# Substitutions in a nanobody against a DUF3630 family protein

The target is a DUF3630 family protein from Gammaproteobacteria, and the sequence used may be just one domain of it. The site is an acidic patch of loops and strands that also offers aromatic side chains.

Target sequence: MSWMPISKDALENEIASQCKDISDEELAYFNKIRVPLESVKIERWGNTESGFVVAKVGATIIFYEDIEEGFEITELNEQGAISDYGASQFTLQQVINQLRASTS

Starting nanobody (VHH): QVQLQESGGGLEQAGDSLRLSCAASGLTLSNYFMGWFRQAPGKEREFVAYIFRRSGRTYYTNSVKGRFTISRDNAKNTVYLQMNSLKPEDTAVYYCARSSRFRSENILGTVDYWGQGTQVTVSS

The two are predicted to dock like this:
């Protein structure tokens, strides 16, 4: 079975589902930093693929890594693409709290 | 203690097939990106293939696409490289590699652990 990138609609549903599992304070912070899903290039070993930016704080972005199925925090490279990230498979709550802690 | 032990290398003729194995100990393979690299005499070590930990999605260097297949068996904690239609240009020491991070621009720098290598020699 071939892998397919996540659709915008599927990602919106995933975000909505995970928003039900977080506190009012976490949700308020996420709503402050979230963006309408923005298409972004992902460079994967000589392949240019696409994904979605979910939130931004300065140069830092949250995106959904759809091969490992988790949220990740990174910065775009000089070409505006994602090319470096961990294999953490974070929940939305986890990435929200990491950014909240770093901005306090 | 993390160990990666490659096996299955040998002397083959062009057109033959060979299967390399990489047995892991001290780690669970499905928690990591796993890959194969190779180093021909007088050349730099190069990326051959990677397998993603959850989806099992695979990536290959262009010169081996359609001929080599990376796979894994989580029950045996082992990664494989099936090499078909071997060419003399495939002659190299093949290394199993583990990484916990994706980085497109410096793939060698992502490797946390290397195996000891297994020699593959393909005669014309």
């Amino acid at each position: 079975m071939s892998w397919m990138p996540i659709s915008k609609d599927a990602l919106e549903n995933e975000i909505a589902s995970q928003c039900k599992d977080i506190s009012d304070e976490e949700l308020a912070y996420f709503n402050k930093i979230r963006v309408p899903l923005e298409s972004v290039k992902i460079e994967r070993w000589g392949n240019t693929e696409s994904g979605f930016v979910v939130a931004k704080v300065g140069a830092t972005i949250i995106f959904y890594e759809d091969i490992e199925e988790g949220f990740e925090i990174t910065e775009l490279n000089e070409q505006g693409a994602i090319s470096d990230y961990g294999a953490s498979q974070f929940t939305l709550q986890q990435v929200i709290n990491q950014l909240r802690a770093s901005t306090s | 203690q993390v160990q990666l032990q490659e096996s299955g290398g040998g002397l083959e003729q062009a057109g033959d097939s060979l299967r390399l194995s990489c047995a892991a100990s001290g780690l669970t393979l499905s928690n990591y990106f796993m890959g194969w690299f190779r180093q021909a005499p007088g050349k730099e070590r190069e990326f051959v293939a990677y397998i993603f930990r959850r989806s099992g999605r695979t990536y290959y260097t262009n010169s081996v696409k359609g001929r080599f297949t990376i796979s894994r068996d989580n029950a045996k904690n082992t990664v494989y490289l099936q090499m078909n239609s071997l060419k003399p240009e495939d002659t190299a020491v093949y290394y199993c590699a583990r990484s916990s991070r994706f980085r497109s621009e410096n793939i060698l720098g992502t490797v946390d652990y290397w195996g000891q290598g297994t020699q593959v020699t393909v005669s014309s």

Numbering is sequential along each chain and follows no antibody scheme. At the start, the nanobody's CDR2 lies against target W45, E49 and I67 to E69, while CDR3 meets target E43 to W45 and S83 to G86.

All structures and binding outcomes here are computed, and none has been tested by experiment. Each mutant adds one binder substitution to the current lead, initially the starting nanobody.

## S100A

S100A removes a hydroxyl from a CDR3 serine that only grazes target A87. Predicted binding strength seems level with the current lead, which stays. The mutant has no reliable pose, but the tie suggests that the hydroxyl contributes little.

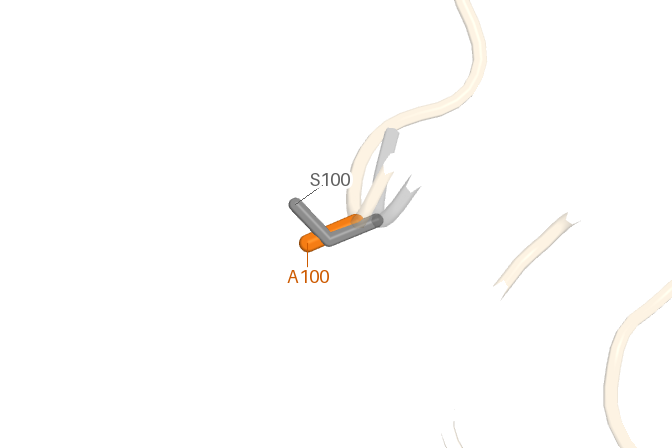
Close-up of S100A, with the old side chain gray and the new one orange; target residues, blue in these views, are too distant to appear here. The close-ups each come from a single predicted structure, whose polar contacts are dashed; the text goes by what most predictions agree on, which may be fewer bonds.

## F102H

F102H puts a smaller, polar ring in CDR3. The phenylalanine packs against target E43, R44, W45, S83 and Y85 and shares a backbone hydrogen bond with Y85. According to the prediction, the mutant binds about as well as the current lead, so F102 stays. The pose is uncertain, but phenylalanine itself appears dispensable.

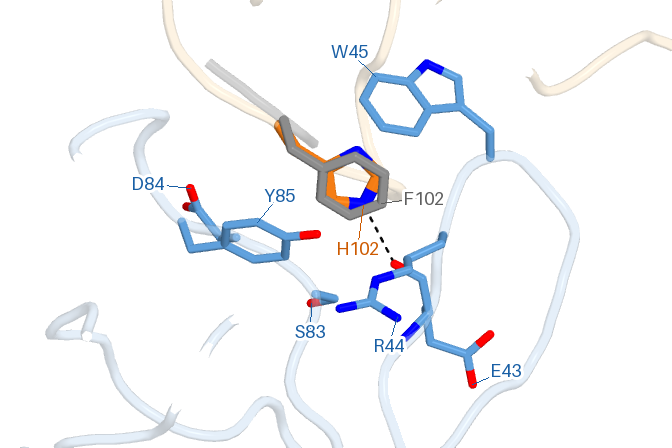
F102H with target E43, R44, W45 and S83 to Y85.

## R103F

R103F replaces a CDR3 arginine that forms a salt bridge with target D84 and hydrogen-bonds to W45 through its own backbone. The substitution compromises predicted affinity and is dropped. No dependable pose emerges, though losing the positive charge beside D84 is a plausible cause.

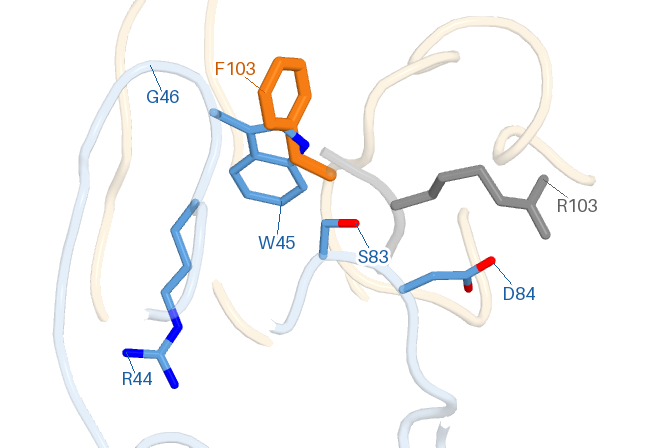
R103F laid onto the earlier design's pose, with target R44, W45, G46, S83 and D84.

## S100Y

S100Y puts a large ring in place of the CDR3 serine at the fringe of target A87. Modelled binding seems on a par with the current lead, which is retained. Tyrosine also only brushes A87. With alanine and tyrosine both neutral, this position probably has little role in recognition.

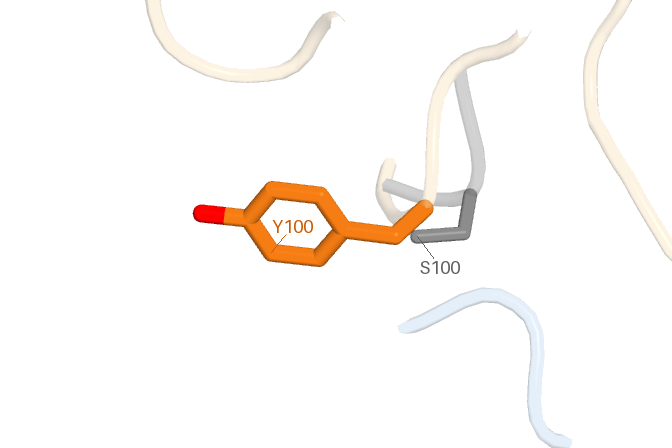
S100Y, with no target residue near enough to be drawn.

## R53K

R53K keeps a positive charge in CDR2. The arginine makes a salt bridge and a backbone hydrogen bond with target E68, packs on A87, and hydrogen-bonds to Q89 and the A87 backbone. The mutant is predicted to bind better and becomes the current lead.

Lysine retains the backbone bond to E68 and bonds to the target G86 backbone, giving up the other contacts. Binder F33 now packs on target W45. The slimmer side chain may let the loops settle more closely, although the contacts alone do not make the gain obvious.

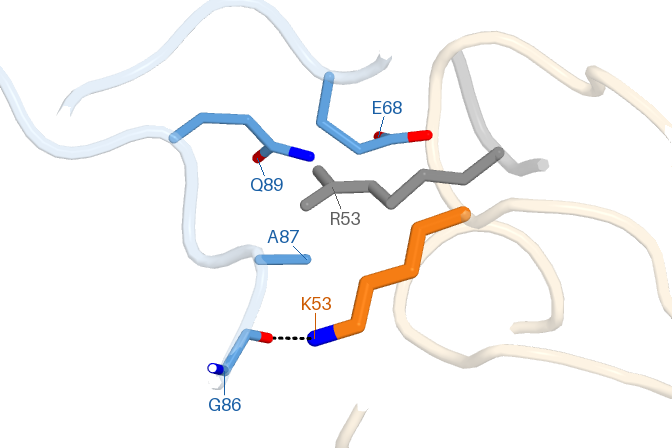
R53K with target E68, G86, A87 and Q89.

## S55D

S55D adds a negative charge to CDR2. In the current lead, the serine rests on target I67 and hydrogen-bonds to E68 through both side chain and backbone. Predicted affinity falls, and the substitution is discarded.

Aspartate holds no stable target contact. Binder K53 and R54 gain packing on E68, but the contacts from F33 to target W45 and from K53 to G86 disappear. Repulsion from E68 likely undoes what the neutral hydroxyl provided.

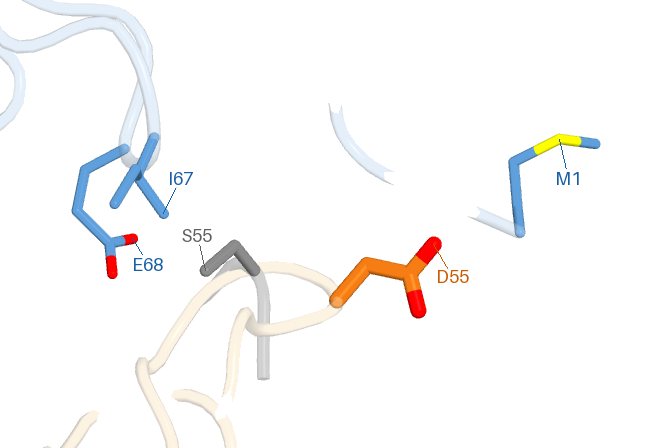
S55D with target M1, I67 and E68.

## Y59V

Y59V shortens a CDR2 tyrosine that lies against target R44, W45, N47, E49 and I67 and hydrogen-bonds to E49. Computed binding strength seems far lower than for the current lead, so Y59 stays. The mutant cannot be placed with confidence. Valine presumably cannot span this surface, and it has no hydroxyl to offer E49.

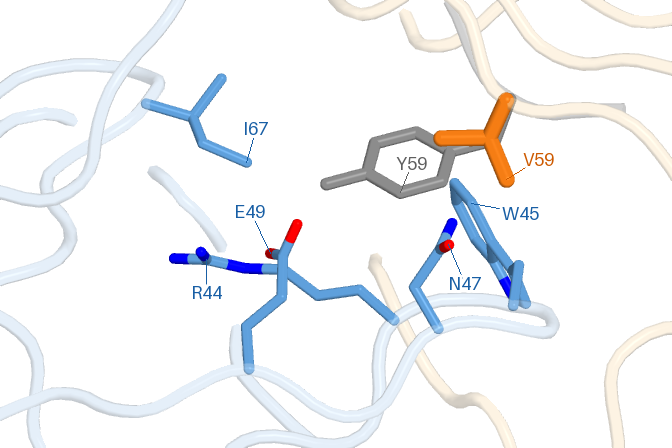
Y59V with target R44, W45, N47, E49 and I67.

## E105T

E105T exchanges a CDR3 glutamate that hydrogen-bonds to target N77 for a shorter, neutral residue. The prediction has this mutant binding worse than the current lead, and it is set aside. Threonine makes no lasting target contact, probably for lack of reach. Binder R54 also loses a bond to the target E68 backbone.

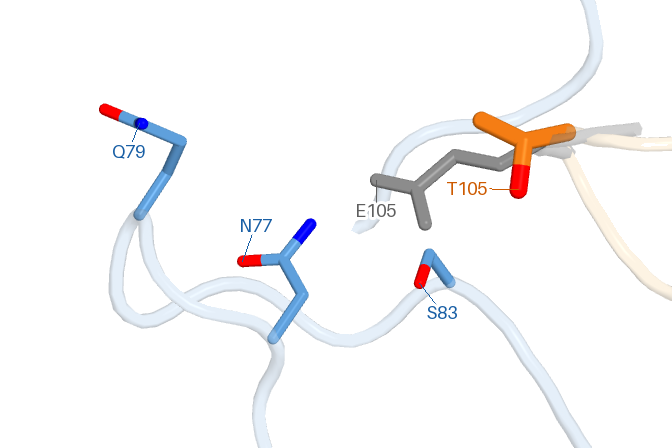
E105T with target N77, Q79 and S83.

## Y50V

Y50V trims a CDR2 tyrosine that packs on target W45. Predicted affinity is greatly improved, and this mutant becomes the current lead, carrying R53K with it.

Valine still packs on W45. Binder K53 gains packing on target E68, and binder R57 no longer sits close to the like-charged target R44. Binder F102 loses its contact with S83, and R103 its backbone bond to W45. A compact hydrophobic side chain may fit the tryptophan with less crowding, letting the interface adjust.

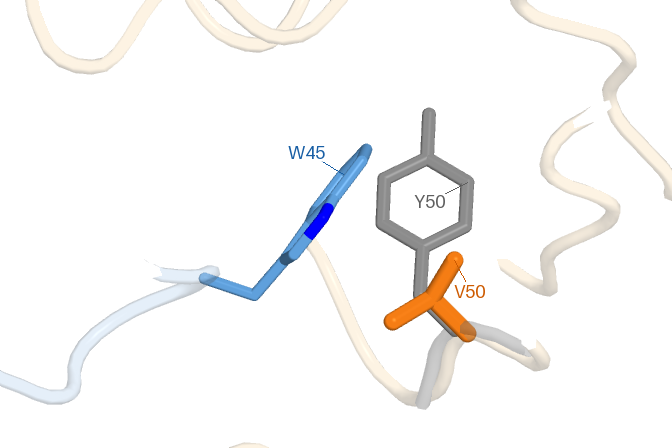
Y50V with target W45.

## S104R

S104R brings a long cation into CDR3, where serine touches target E43 and shares a backbone hydrogen bond with S83. Modelled binding seems much weaker than for the current lead, which stands.

Arginine keeps the backbone bond, packs on E43 and S83, and even forms a salt bridge with E43, while binder K53 loses its packing on E68. These contacts do not explain so large a drop. The bulk may strain the loop.

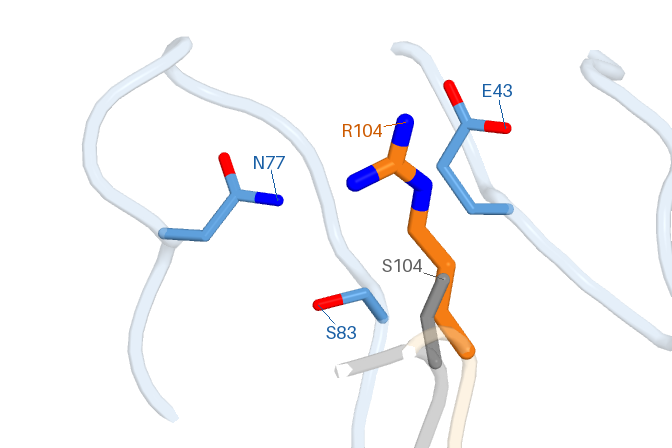
S104R with target E43, N77 and S83.

## F102L

F102L makes this CDR3 position aliphatic. The phenylalanine now contacts target E43, R44, W45 and Y85. According to the prediction, the mutant binds much like the current lead, and it is not carried forward.

Leucine loses E43 but keeps the other packing and the backbone bond with Y85. Binder S104 gains a bond to the E43 backbone, and binder E105 one to N77. An aromatic ring appears unnecessary here.

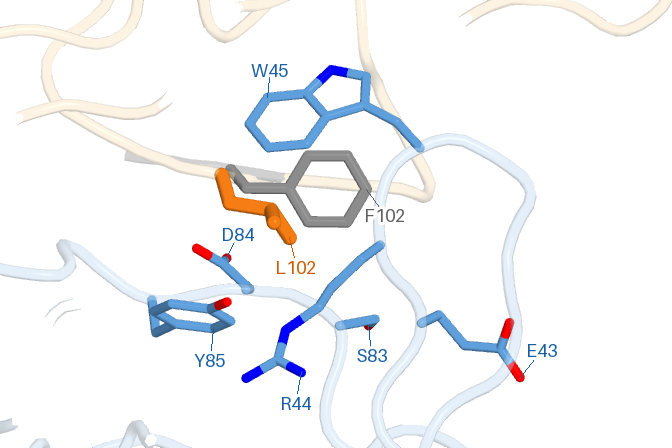
F102L with target E43, R44, W45 and S83 to Y85.

## R101E

R101E reverses a CDR3 charge. The arginine forms a salt bridge with target D84, bonds to its backbone, and lies along Y85 and G86. Predicted affinity is severely compromised, so R101 stays.

Glutamate finds no steady partner, and the pose shifts. Binder F33 and V50 leave target W45, while F33 and R54 pick up contacts around E68 and E69. Replacing attraction to D84 with repulsion likely removes an anchor for the whole binder.

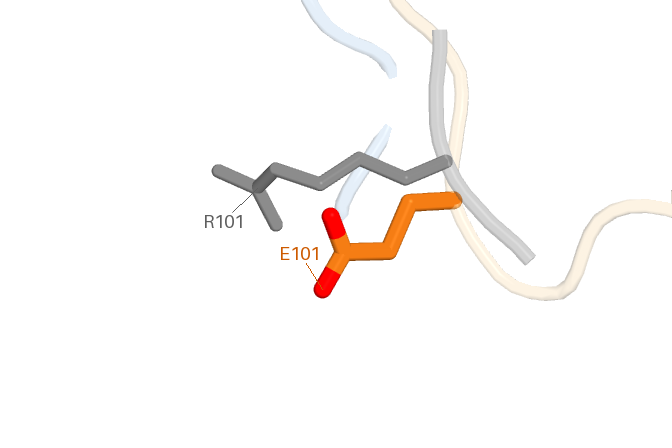
R101E with the old binder laid onto the new pose and no target residue close enough to draw.

## F52K

F52K puts a flexible cation in place of the CDR2 ring that packs on target W45, I67 and E68. Computed binding strength seems lower than for the current lead, and the substitution is dropped.

Lysine reaches the same residues but brings its charge near target R44, and binder S55 loses its hydrogen bonds to E68. Repulsion and the loss of a flat packing surface probably both contribute.

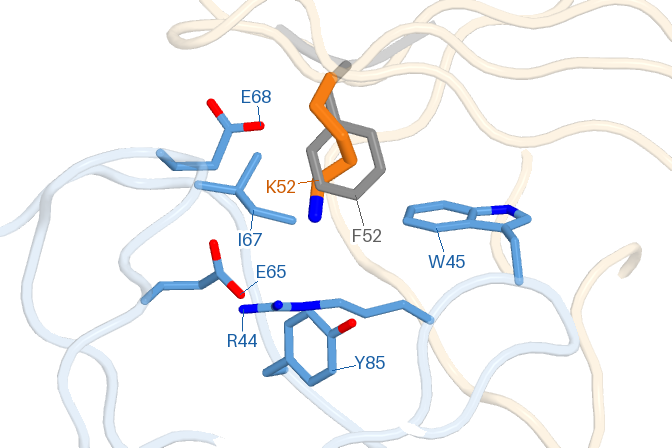
F52K with target R44, W45, E65, I67, E68 and Y85.

## F102E

F102E places an acid in CDR3, where the ring packs on target E43, R44, W45 and Y85. The mutant is predicted to bind better and becomes the current lead, with R53K and Y50V retained.

Glutamate keeps the packing on W45 and Y85 and the backbone bond with Y85, and adds a hydrogen bond to the W45 backbone. Binder E105 bonds to target N77 again. Leucine also restored that N77 bond without a net gain, so the new bond to W45 is the likelier explanation.

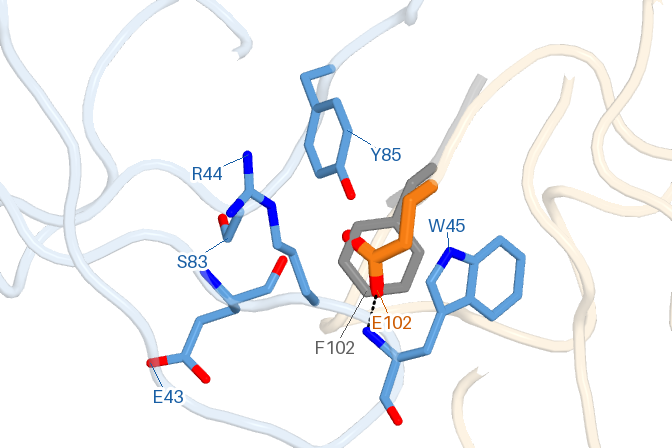
F102E with target E43, R44, W45, S83 and Y85.

## I107P

I107P introduces a rigid residue in place of a CDR3 isoleucine that packs on target W45. Predicted affinity declines, and I107 is kept.

Proline only skims W45, and binder T110 loses its contact there too. Hydrogen bonds from binder S104 and E105 rearrange around target E43 and S83. Proline probably reshapes the loop and leaves the tryptophan less well covered.

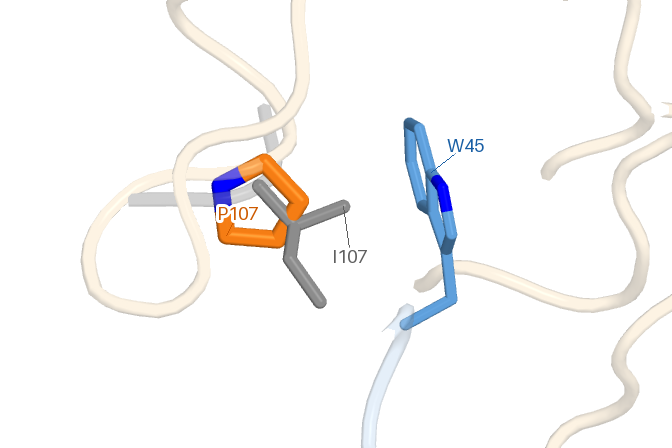
I107P with target W45.

## S99R

S99R enlarges a CDR3 serine that lightly touches target W45. Modelled binding seems far weaker than for the current lead, which is unchanged. No trustworthy pose shows why, but arginine may be too large for the space beside the tryptophan.

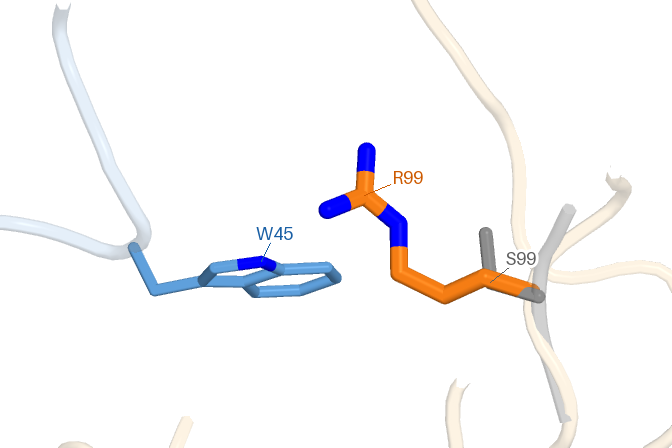
S99R laid onto the earlier design's pose, with target W45.

## F52S

F52S swaps the CDR2 ring against target W45, I67 and E68 for a small hydroxyl. According to the prediction, the mutant binds much worse than the current lead, and F52 stays.

Serine hydrogen-bonds to E68 but loses all the ring's packing. Binder S55 loses its side-chain bond to E68 and gains one to the I67 backbone, and binder T110 leaves W45. Lysine kept the packing and cost less, which suggests that filling this space matters.

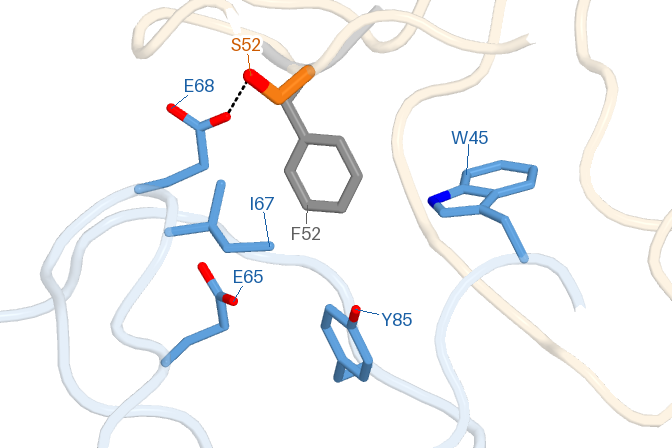
F52S with target W45, E65, I67, E68 and Y85.

## The overall best design

The best design combines Y50V, R53K and F102E. It is predicted to bind far better than the starting nanobody, with a confidently modelled interface.

Final sequence: QVQLQESGGGLEQAGDSLRLSCAASGLTLSNYFMGWFRQAPGKEREFVAVIFKRSGRTYYTNSVKGRFTISRDNAKNTVYLQMNSLKPEDTAVYYCARSSRERSENILGTVDYWGQGTQVTVSS

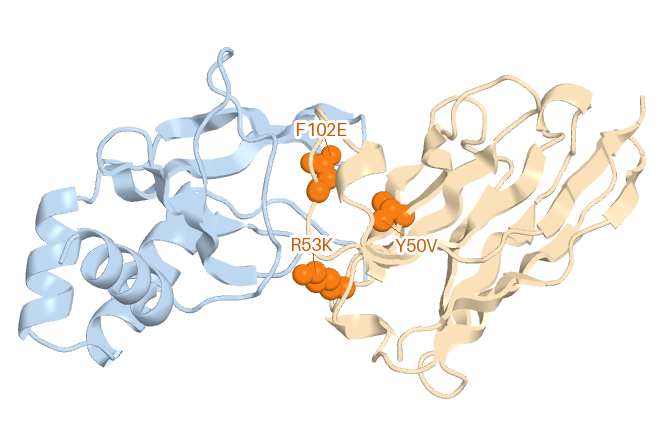
The final complex, with the target pale blue, the binder pale orange and side chains that differ from the start as orange spheres.

## What this target wants from a binder

The predictions favor close, uncrowded packing around target W45, which binder F33, F47, V50, F52, Y59, E102, I107 and T110 all touch. Large aromatics are preferred at binder positions 52 and 59, a compact valine at 50, and isoleucine over proline at 107. Position 102 tolerates histidine or leucine but does best with a glutamate that can bond to the W45 backbone.

Around that core, the models favor binder arginines at 101 and 103 for target D84, lysine at 53 beside E68, neutral serine at 55, and glutamate at 105 to reach N77. Binder R54 and R57 pair with target E69 and E49, though neither was varied. Position 100 appears permissive.

The predictions argue against acids facing target D84 or E68, lysine at binder position 52 near target R44, and small residues at 52 or 59. They also disfavor arginine in place of binder S99 or S104, even where it adds a salt bridge to this acidic surface.